# Substitutions in a minibinder against a Salinigranum HTH domain-containing protein

The binder covers a mixed surface of helices, strands and loops on its target, an HTH domain-containing protein from Salinigranum. At one end of the site, a loop of proline and threonines leads into a helix bearing arginines. At the other, strands and a neighboring helix present nonpolar side chains among charged ones.

The target sequence, which may be one domain of the protein: MPTTTRPRVELWIRTLPAGEGEEHDELRRRLAWLDRRGVIESVRVRTWPHEVALDGPTTPRDRAIANRVRAFRQWAAEQGVTLPAFGDRTTAGVGRMGPEYTALTLPQTALAVTREGVLQWVAPCVEDGRERTPMEWVGAATEGDAPGCDVGPRLVA

The starting binder, 82 residues long: MSPKEKEEQERVSRELLMIIAQIEAIADSLEALWLRANKGKNESGGRGRRMFKKAEDDIEEAIQEVEDLQEEVLDMYFDNRM

Here is the predicted structure of the unmutated complex.
């Protein structure tokens, strides 16, 4: 059977002080293993702050992150899942141009899976009332049972 | 891994995290400069507007380069811990 493209994984983390990275270490280690086994094509680690501005004066980084989260939200709406870890917060503006602005809050860890540029999965999310985490996706991918992983590693031994 | 090897791994990790933090500070400074150029562009016309637009574009390119550097050092950090 011809091999289809393997998924690519984005791992989003907050920039952290030393000593808080044990879950991130485990996620990265497991993703490296999936890459070596041919389950995923690549892993990219990206960082984001705890929030970004959605309106008002925005920087290129704010807009890039906002655009990515907009894609996540569109994917979630299409799949019937929710992304409660990504929140909108309206705040009163002081020192900026206006009376108020909207900020997007970002989770400490998020994982996105794509194939050929199309989102297959985003974690954390809530599906059918259950929280689905980045580590859960990685565990399922290890078993050959994760969203976006339809080319089984058993073909590569 | 020996206790000495583990201690060295943690020392390198701390140094790489300090470098990552410094790269983030540089990115923050570039973002602030981008905002200044953007403001100058929006408040100017003619040649001044074109000059601020050029500065804005060049600063945005620099931001991308710094983000690429940060990603590279993050990879080094995680490689050291694997």
């Amino acid at each position: 059977m011809p091999t289809t493209t393997r998924p690519r994984v984005e791992l989003w983390i907050r920039t952290l002080p030393a000593g808080e990275g044990e879950e991130h270490d485990e996620l990265r280690r497991r993703l490296a293993w999936l890459d070596r086994r041919g389950v995923i094509e690549s892993v990219r680690v990206r960082t984001w702050p705890h929030e970004v501005a959605l309106d008002g004066p925005t920087t290129p980084r704010d807009r890039a992150i906002a655009n990515r989260v907009r894609a996540f939200r569109q994917w979630a709406a299409e799949q019937g899942v929710t992304l409660p870890a990504f929140g909108d917060r309206t705040t009163a503006g002081v020192g900026r141009m206006g009376p108020e602005y909207t900020a997007l809050t970002l989770p400490q860890t998020a994982l996105a899976v794509t194939r050929e540029g199309v989102l297959q999965w985003v974690a954390p999310c809530v599906e059918d009332g259950r929280e689905r985490t980045p580590m859960e996706w990685v565990g399922a991918a290890t078993e050959g049972d994760a969203p976006g992983c339809d080319v089984g590693p058993r073909l590569v031994a | 891994m020996s206790p000495k090897e583990k201690e060295e791994q943690e020392r390198v990790s701390r140094e790489l995290l300090m470098i990552i933090a410094q790269i983030e500070a540089i990115a923050d400074s570039l973002e602030a400069l981008w905002l200044r150029a953007n403001k100058g562009k929006n408040e100017s016309g003619g040649r001044g507007r074109r000059m601020f637009k050029k500065a804005e574009d060049d600063i945005e390119e620099a931001i991308q380069e710094v983000e690429d550097l940060q990603e590279e050092v993050l990879d080094m950090y995680f490689d050291n811990r694997m």

Both helices of the binder meet the target. All structures and effects on binding described here come from computer prediction, not from measurement. Each mutant is built on the running best, initially the starting design, and compared with it. Substitutions are always in the binder, and target residues are identified as such.

## 1. Position 78

The first mutant has tryptophan in place of Phe78, which sits late in the second helix among target Ile13, His24, Arg28 and Val45. The substitution is predicted to destabilize the complex severely and is dropped. No reliable bound arrangement emerges, so there are no new contacts to read. The double ring may be too large for a recess that accommodates phenylalanine.

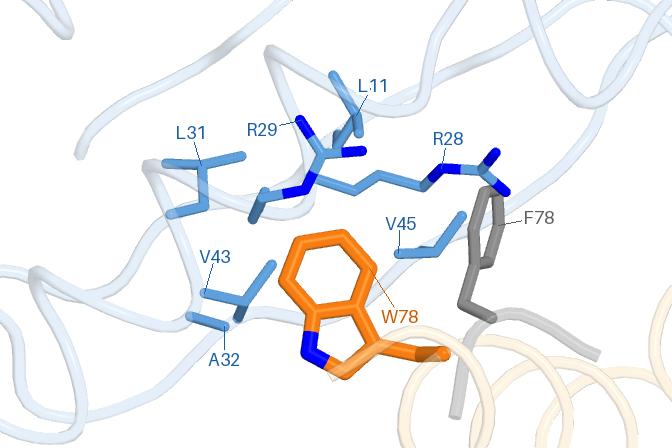
Tryptophan (orange) in place of Phe78 (gray), with target residues including Arg28, Ala32 and Val45 in blue. Dashes in these pictures mark polar contacts in a single prediction; the text goes by what most predictions agree on, which may be fewer bonds.

## 2. Positions 63 and 71

The second helix takes leucine in place of Ile63, which grazes target Pro60, and alanine in place of Glu71, which forms a salt bridge with target Arg44. The pair is predicted to be neutral and is not kept.

Leu63 rests against target Pro60 and Arg61, while Ala71 hardly reaches the target. Binder Asp68 takes over the bridge to target Arg44, and binder Leu17 and Tyr77 meet target Leu16, although binder Gln70 loses its hydrogen bond to target Thr47. Gains and losses plausibly cancel.

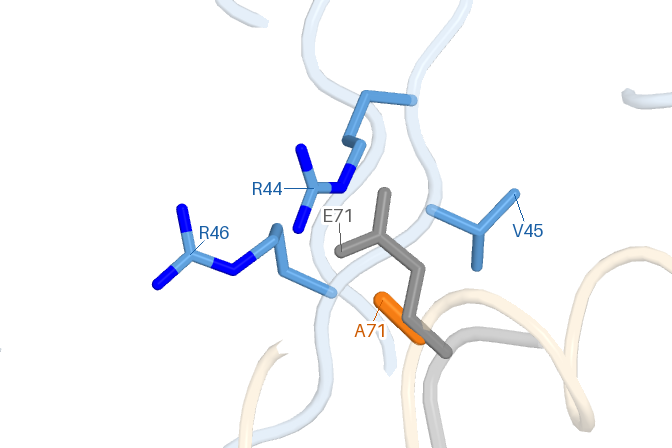
Alanine in place of Glu71, beside target Arg44, Val45 and Arg46.

## 3. Positions 35 and 74

This mutant carries methionine in place of Leu35 and valine in place of Leu74. On the first helix, Leu35 lies against target Thr59; on the second, Leu74 only brushes target Val45 and Thr47. The mutant comes out level in the prediction, and both leucines stay. Met35 reaches target Pro57 as well as Thr59, and Val74 settles against target Val45, but the added contact brings no evident net benefit.

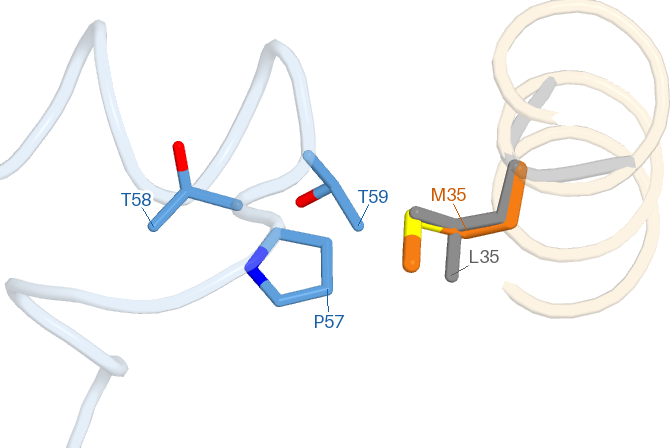
Methionine in place of Leu35, with target Pro57, Thr58 and Thr59.

## 4. Position 71

Lysine in place of Glu71 reverses the charge of the residue paired with target Arg44. The change is computed to be highly unfavorable and is discarded. The binder can no longer be placed with confidence. Since the mutant with alanine here is tolerated, the likely cause is repulsion between lysine and arginine, more than the loss of the original salt bridge.

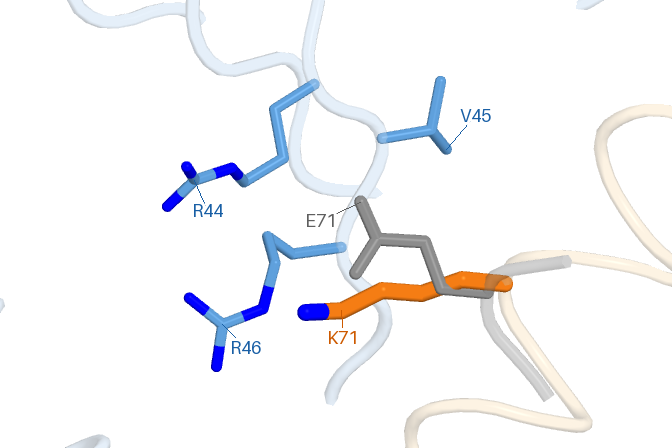
Lysine in place of Glu71, near target Arg44, Val45 and Arg46.

## 5. Positions 31 and 34

The first helix receives threonine in place of Glu31 and isoleucine in place of Trp34. Glu31 hydrogen-bonds to target Thr59 and touches target Arg61, while Trp34 covers target Thr59, Pro60 and Arg63. This is a far poorer predicted binder, and the running best stands. Its position on the target is uncertain. Losing an acid and a broad ring beside the arginines could explain the result, though their shares cannot be separated.

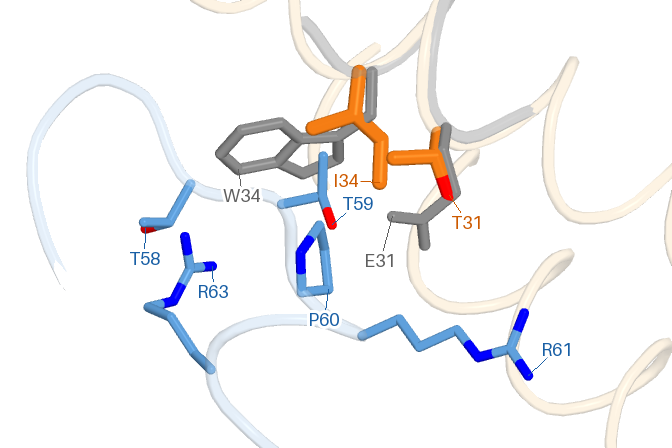
Threonine in place of Glu31 and isoleucine in place of Trp34, overlaid on the earlier design's pose near target Thr59, Pro60, Arg61 and Arg63.

## 6. Position 74

Here the only substitution is isoleucine in place of Leu74, which lightly touches target Val45 and Thr47. It is predicted to stabilize the complex, and the mutant becomes the running best. Ile74 sits firmly against target Val45, suggesting that its shape suits this strand. Valine makes the same contact in the neutral third mutant, however, so that contact alone does not explain the gain.

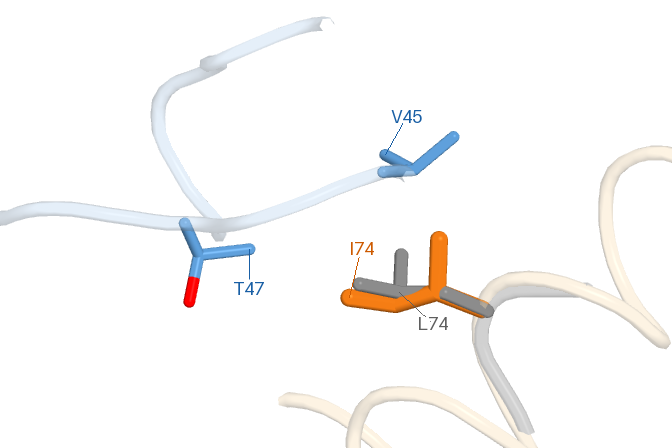
Isoleucine in place of Leu74, facing target Val45 and Thr47.

## 7. Position 78

Histidine in place of Phe78 changes the ring lodged among target Ile13, His24, Arg28 and Val45. The mutant comes out far behind in the prediction, and phenylalanine stays. No trustworthy model of the complex results. Histidine is smaller and more polar than phenylalanine, whereas tryptophan is larger, so the recess appears to select for both size and nonpolar character.

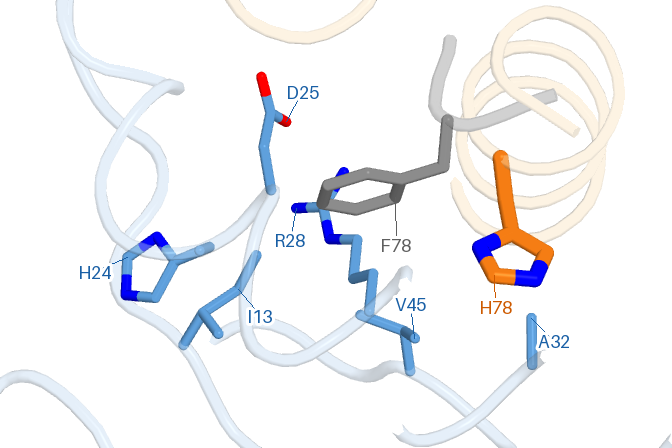
Histidine in place of Phe78, among target Ile13, His24, Arg28 and Val45.

## 8. Positions 17 and 60

Histidine in place of Leu17 is combined with alanine in place of Glu60. Leu17, on the first helix, skims target Pro17, and Glu60, on the second, leans on target Pro60. The combination is predicted to be deleterious and is set aside.

His17 contacts target Leu16, Ala60 keeps little contact with target Pro60, and binder Trp34 loses target Arg63, though binder Glu24 gains target Thr15. Thinner packing around target Pro60 may be responsible, but the polar histidine could also contribute.

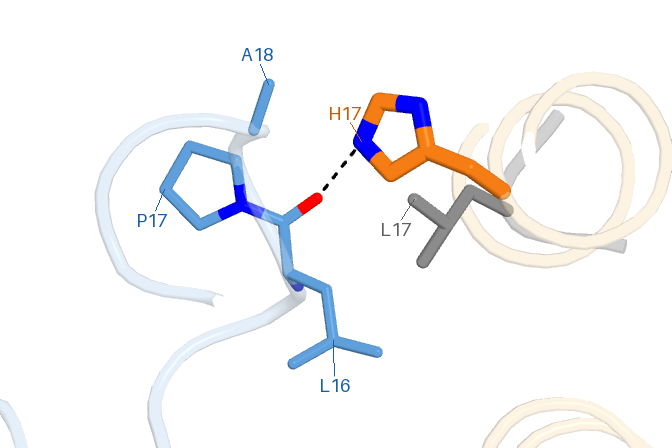
Histidine in place of Leu17, alongside target Leu16, Pro17 and Ala18.

## 9. Position 21

Serine in place of Ala21 adds a hydroxyl at a first-helix position that has no lasting contact with the target. The effect is predicted to be neutral, and alanine is retained. Serine finds no steady partner either, which probably explains why so small a change matters little.

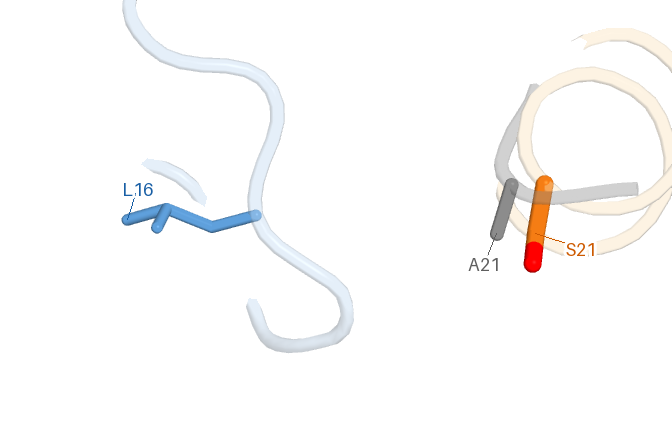
Serine in place of Ala21, with target Leu16.

## 10. Position 31

Aspartate in place of Glu31 shortens an acid that hydrogen-bonds to target Thr59, lies against target Arg61 and sits near the like charge of target Asp62. The substitution is computed to be favorable and joins the running best.

Asp31 gives up the hydrogen bond but still touches both partners, now forming a salt bridge with target Arg61, which binder Ala27 also contacts. The shorter side chain seems to hold its charge nearer the arginine and clear of the target's aspartate.

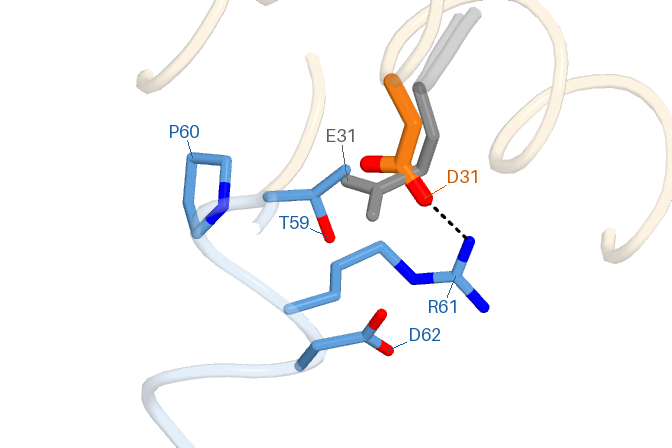
Aspartate in place of Glu31, beside target Thr59, Arg61 and Asp62.

## 11. Position 81

At the end of the second helix, this mutant has tyrosine in place of Arg81, the salt-bridge partner of target Asp25. It is predicted to destabilize the complex greatly and is not carried forward. The prediction settles on no dependable binding mode. An uncharged ring cannot replace the ion pair, which may help secure this end of the binder.

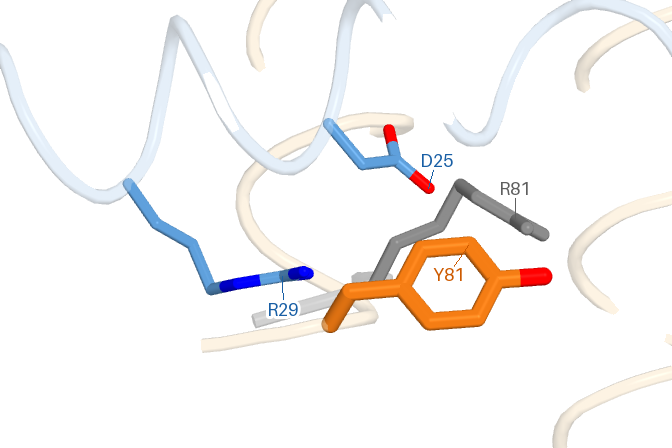
Tyrosine in place of Arg81, near target Asp25 and Arg29.

## 12. Positions 34 and 67

The substitutions are asparagine in place of Trp34, which lies over target Pro60 and Arg63, and tryptophan in place of Glu67, a second-helix acid paired with target Arg61. Together they are predicted to be strongly deleterious, and neither is kept.

Asn34 only grazes target Pro60. Trp67 touches target Arg61, but that arginine loses its bridges to binder positions 28, 31 and 67. A new bridge from binder Glu60 to target Arg63 apparently cannot compensate. Both the missing ring and the disrupted charge cluster are plausible causes.

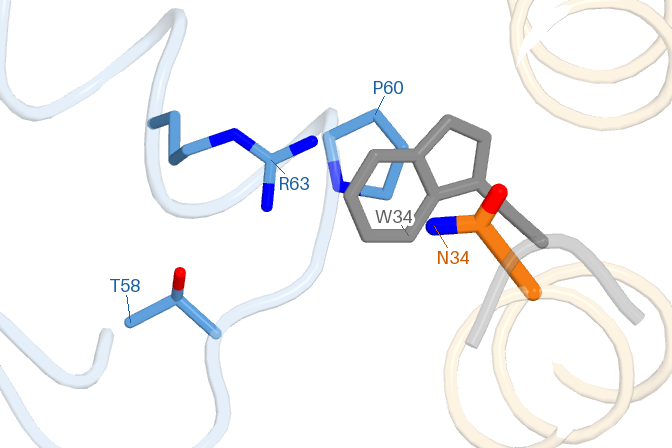
Asparagine in place of Trp34, with target Thr58, Pro60 and Arg63.

## 13. Positions 67 and 81

This mutant pairs tryptophan in place of Glu67 with tyrosine in place of Arg81. The original residues form salt bridges with target Arg61 and Asp25, respectively. It is a much poorer predicted binder, leaving the running best unchanged, and it has no well-defined placement on the target. Tyr81 is already very costly alone, so the result says little about Trp67.

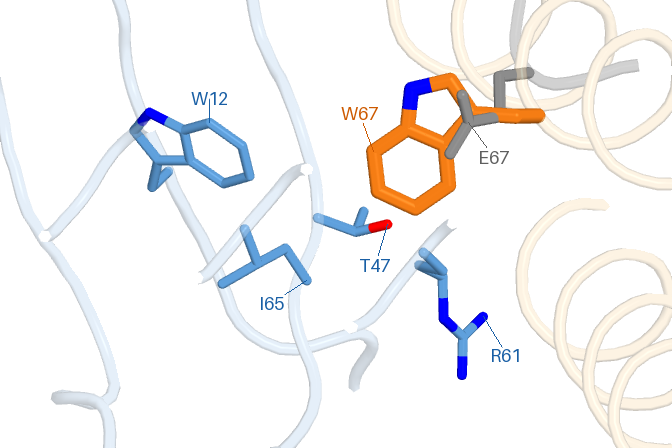
Tryptophan in place of Glu67, near target Trp12, Thr47, Arg61 and Ile65.

## 14. Positions 75 and 79

The second helix takes asparagine in place of Asp75, which just reaches target Val45, and glutamate in place of Asp79, which has no regular partner on the target. The prediction shows essentially no change, and neither is adopted. The new residues remain as peripheral as the old, although binder Phe78 picks up contact with target Val45. Conservative changes seem to be tolerated along this edge.

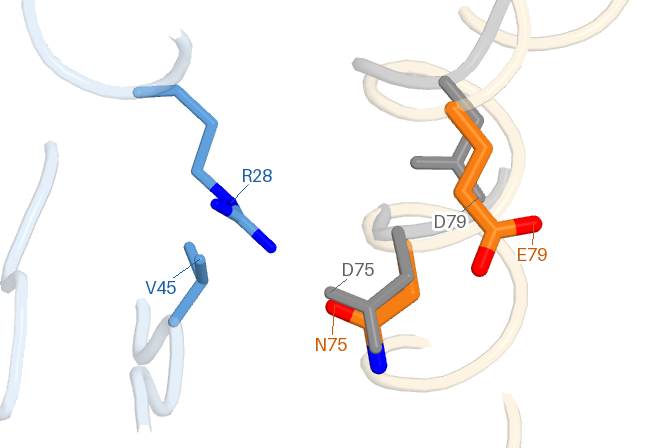
Asparagine in place of Asp75 and glutamate in place of Asp79, with target Arg28 and Val45.

## 15. Positions 28 and 72

Glutamine in place of Asp28 accompanies alanine in place of Glu72. Asp28, on the first helix, forms a salt bridge with target Arg61, while Glu72, on the second, makes no persistent target contact. The mutant comes out ahead in the prediction, and both substitutions enter the running best.

Gln28 merely brushes target Arg61, binder Ala27 loses its contact there, and Ala72 stays off the interface, so the contacts do not explain the gain. One possibility is that removing acids eases repulsion within an already acidic binder.

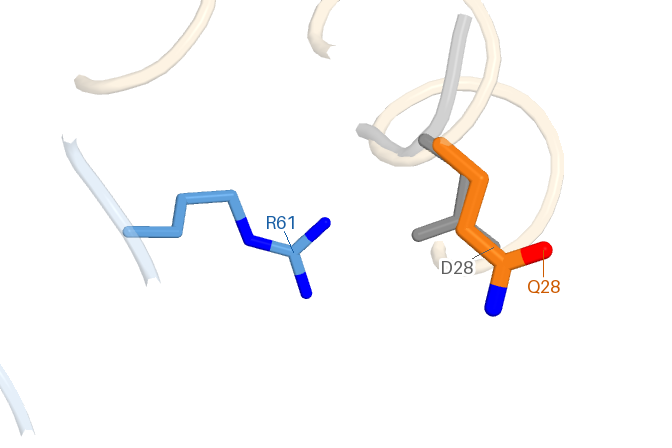
Glutamine in place of Asp28, next to target Arg61.

## 16. Positions 60 and 78

Here the binder has tyrosine in place of Glu60, which rests on target Pro60, and lysine in place of Phe78, which contacts target Ile13, His24 and Arg28. The pair is computed to be very unfavorable and is dropped. No convincing bound structure is found. A positive charge in the recess beside target Arg28 is the likelier cause, given the other results at position 78, but Tyr60 is not tested alone.

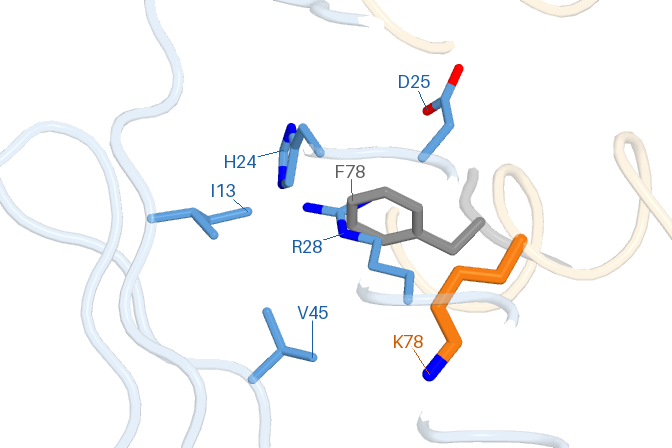
Lysine in place of Phe78, among target Ile13, His24, Asp25 and Arg28.

## 17. Position 31

Glycine in place of Asp31 removes the side chain that touches target Thr59 and pairs with target Arg61. The mutant falls far behind in the prediction, so aspartate stays. Gly31 scarcely meets target Thr59, and target Arg61 loses both this bridge and its contact with binder Ile63. Binder Gln70 gains a hydrogen bond to target Thr47. The lost charge pair probably dominates, and glycine may also loosen the helix.

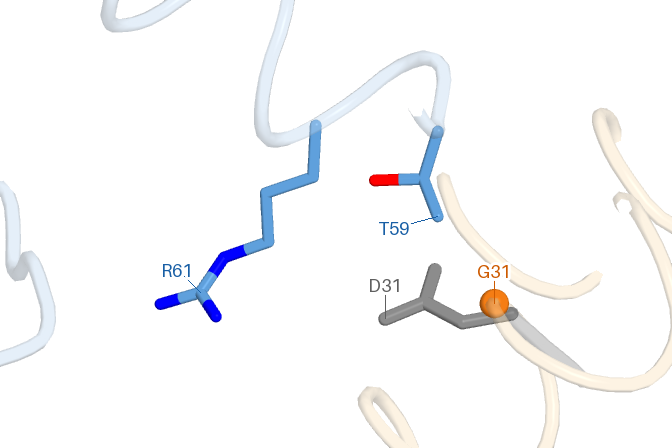
Glycine in place of Asp31, with target Thr59 and Arg61.

## 18. Positions 17 and 34

This mutant has alanine in place of Leu17, now lying against target Leu16, and tyrosine in place of Trp34, which spans target Thr59, Pro60 and Arg63. It is predicted to be neutral and is not retained.

Tyr34 still covers target Thr59 and Pro60 and adds a hydrogen bond to target Arg63, while binder Ile63 gains contact with target Pro60. Ala17 largely loses touch with target Leu16. A gain at one position may be offsetting a loss at the other.

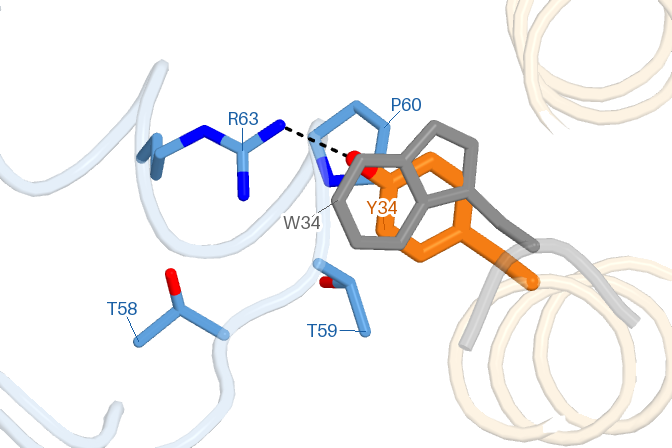
Tyrosine in place of Trp34, beside target Thr59, Pro60 and Arg63.

## 19. Positions 34 and 74

Tyrosine in place of Trp34 now comes with threonine in place of Ile74. The tryptophan covers target Thr59, Pro60 and Arg63, and the isoleucine sits against target Val45. The pair is predicted to be beneficial, and the mutant becomes the running best.

Tyr34 again covers target Thr59 and Pro60 and hydrogen-bonds to target Arg63, whereas Thr74 only skims target Leu16 and Val45. Binder Leu17, Ile63 and Met82 gain contacts with target Pro17, Pro60 and Arg28, respectively. Tyrosine may pay off when Leu17 is present, but neither substitution is isolated, and threonine could contribute.

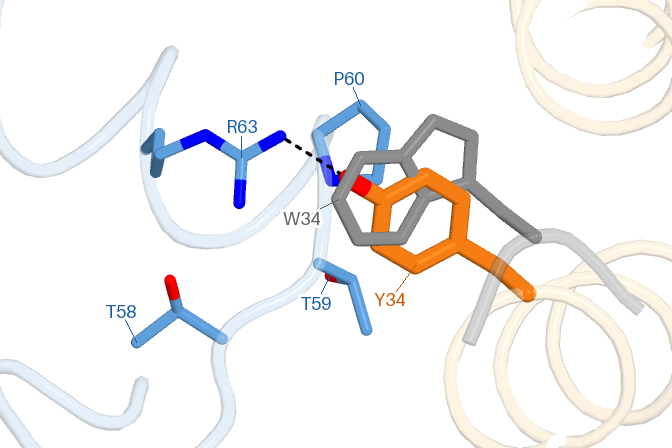
Tyrosine in place of Trp34, with target Thr58, Thr59, Pro60 and Arg63.

## The best design overall

Mutant 19 ranks highest and is a far better predicted binder than the starting design, with a confidently modelled interface. It differs from the start by Gln28, Asp31, Tyr34, Ala72 and Thr74.

Its sequence: MSPKEKEEQERVSRELLMIIAQIEAIAQSLDALYLRANKGKNESGGRGRRMFKKAEDDIEEAIQEVEDLQEAVTDMYFDNRM

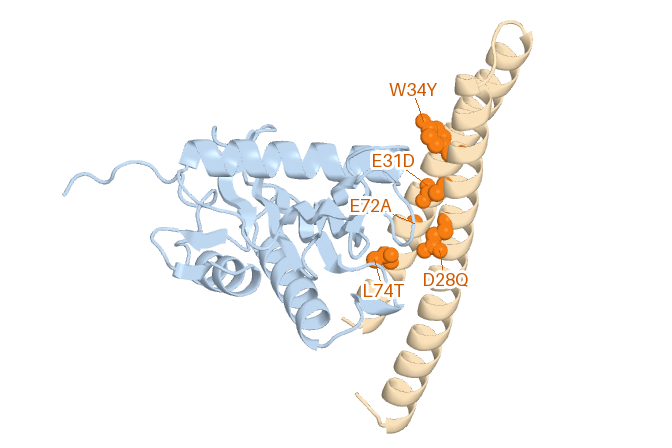
The whole final complex, with the target in pale blue, the binder in pale orange and the side chains that differ from the start as orange spheres.

## What this target wants from a binder

Around target Thr59, Pro60, Arg61 and Arg63, the predictions favor well-placed acids and an aromatic ring. Aspartate is preferred to glutamate at binder position 31, where it joins binder Glu24 and Glu67 in pairing with target Arg61; a further acid at 28 appears dispensable. Position 34 suits tyrosine or tryptophan, and both double mutants without a ring there fare much worse.

At the other end, the predictions favor phenylalanine at 78 against target Ile13, His24 and Arg28, arginine at 81 opposite target Asp25, and an acid such as Glu71 within reach of target Arg44. Leucine at 17, beside target Leu16, seems worth keeping, although that evidence comes from double mutants. Position 74 accepts several side chains, and peripheral positions 21, 72, 75 and 79 tolerate the changes tried.

The substitutions to avoid, according to the predictions, are a larger, polar or charged residue at 78, a positive charge at 71, tyrosine at 81 and glycine at 31.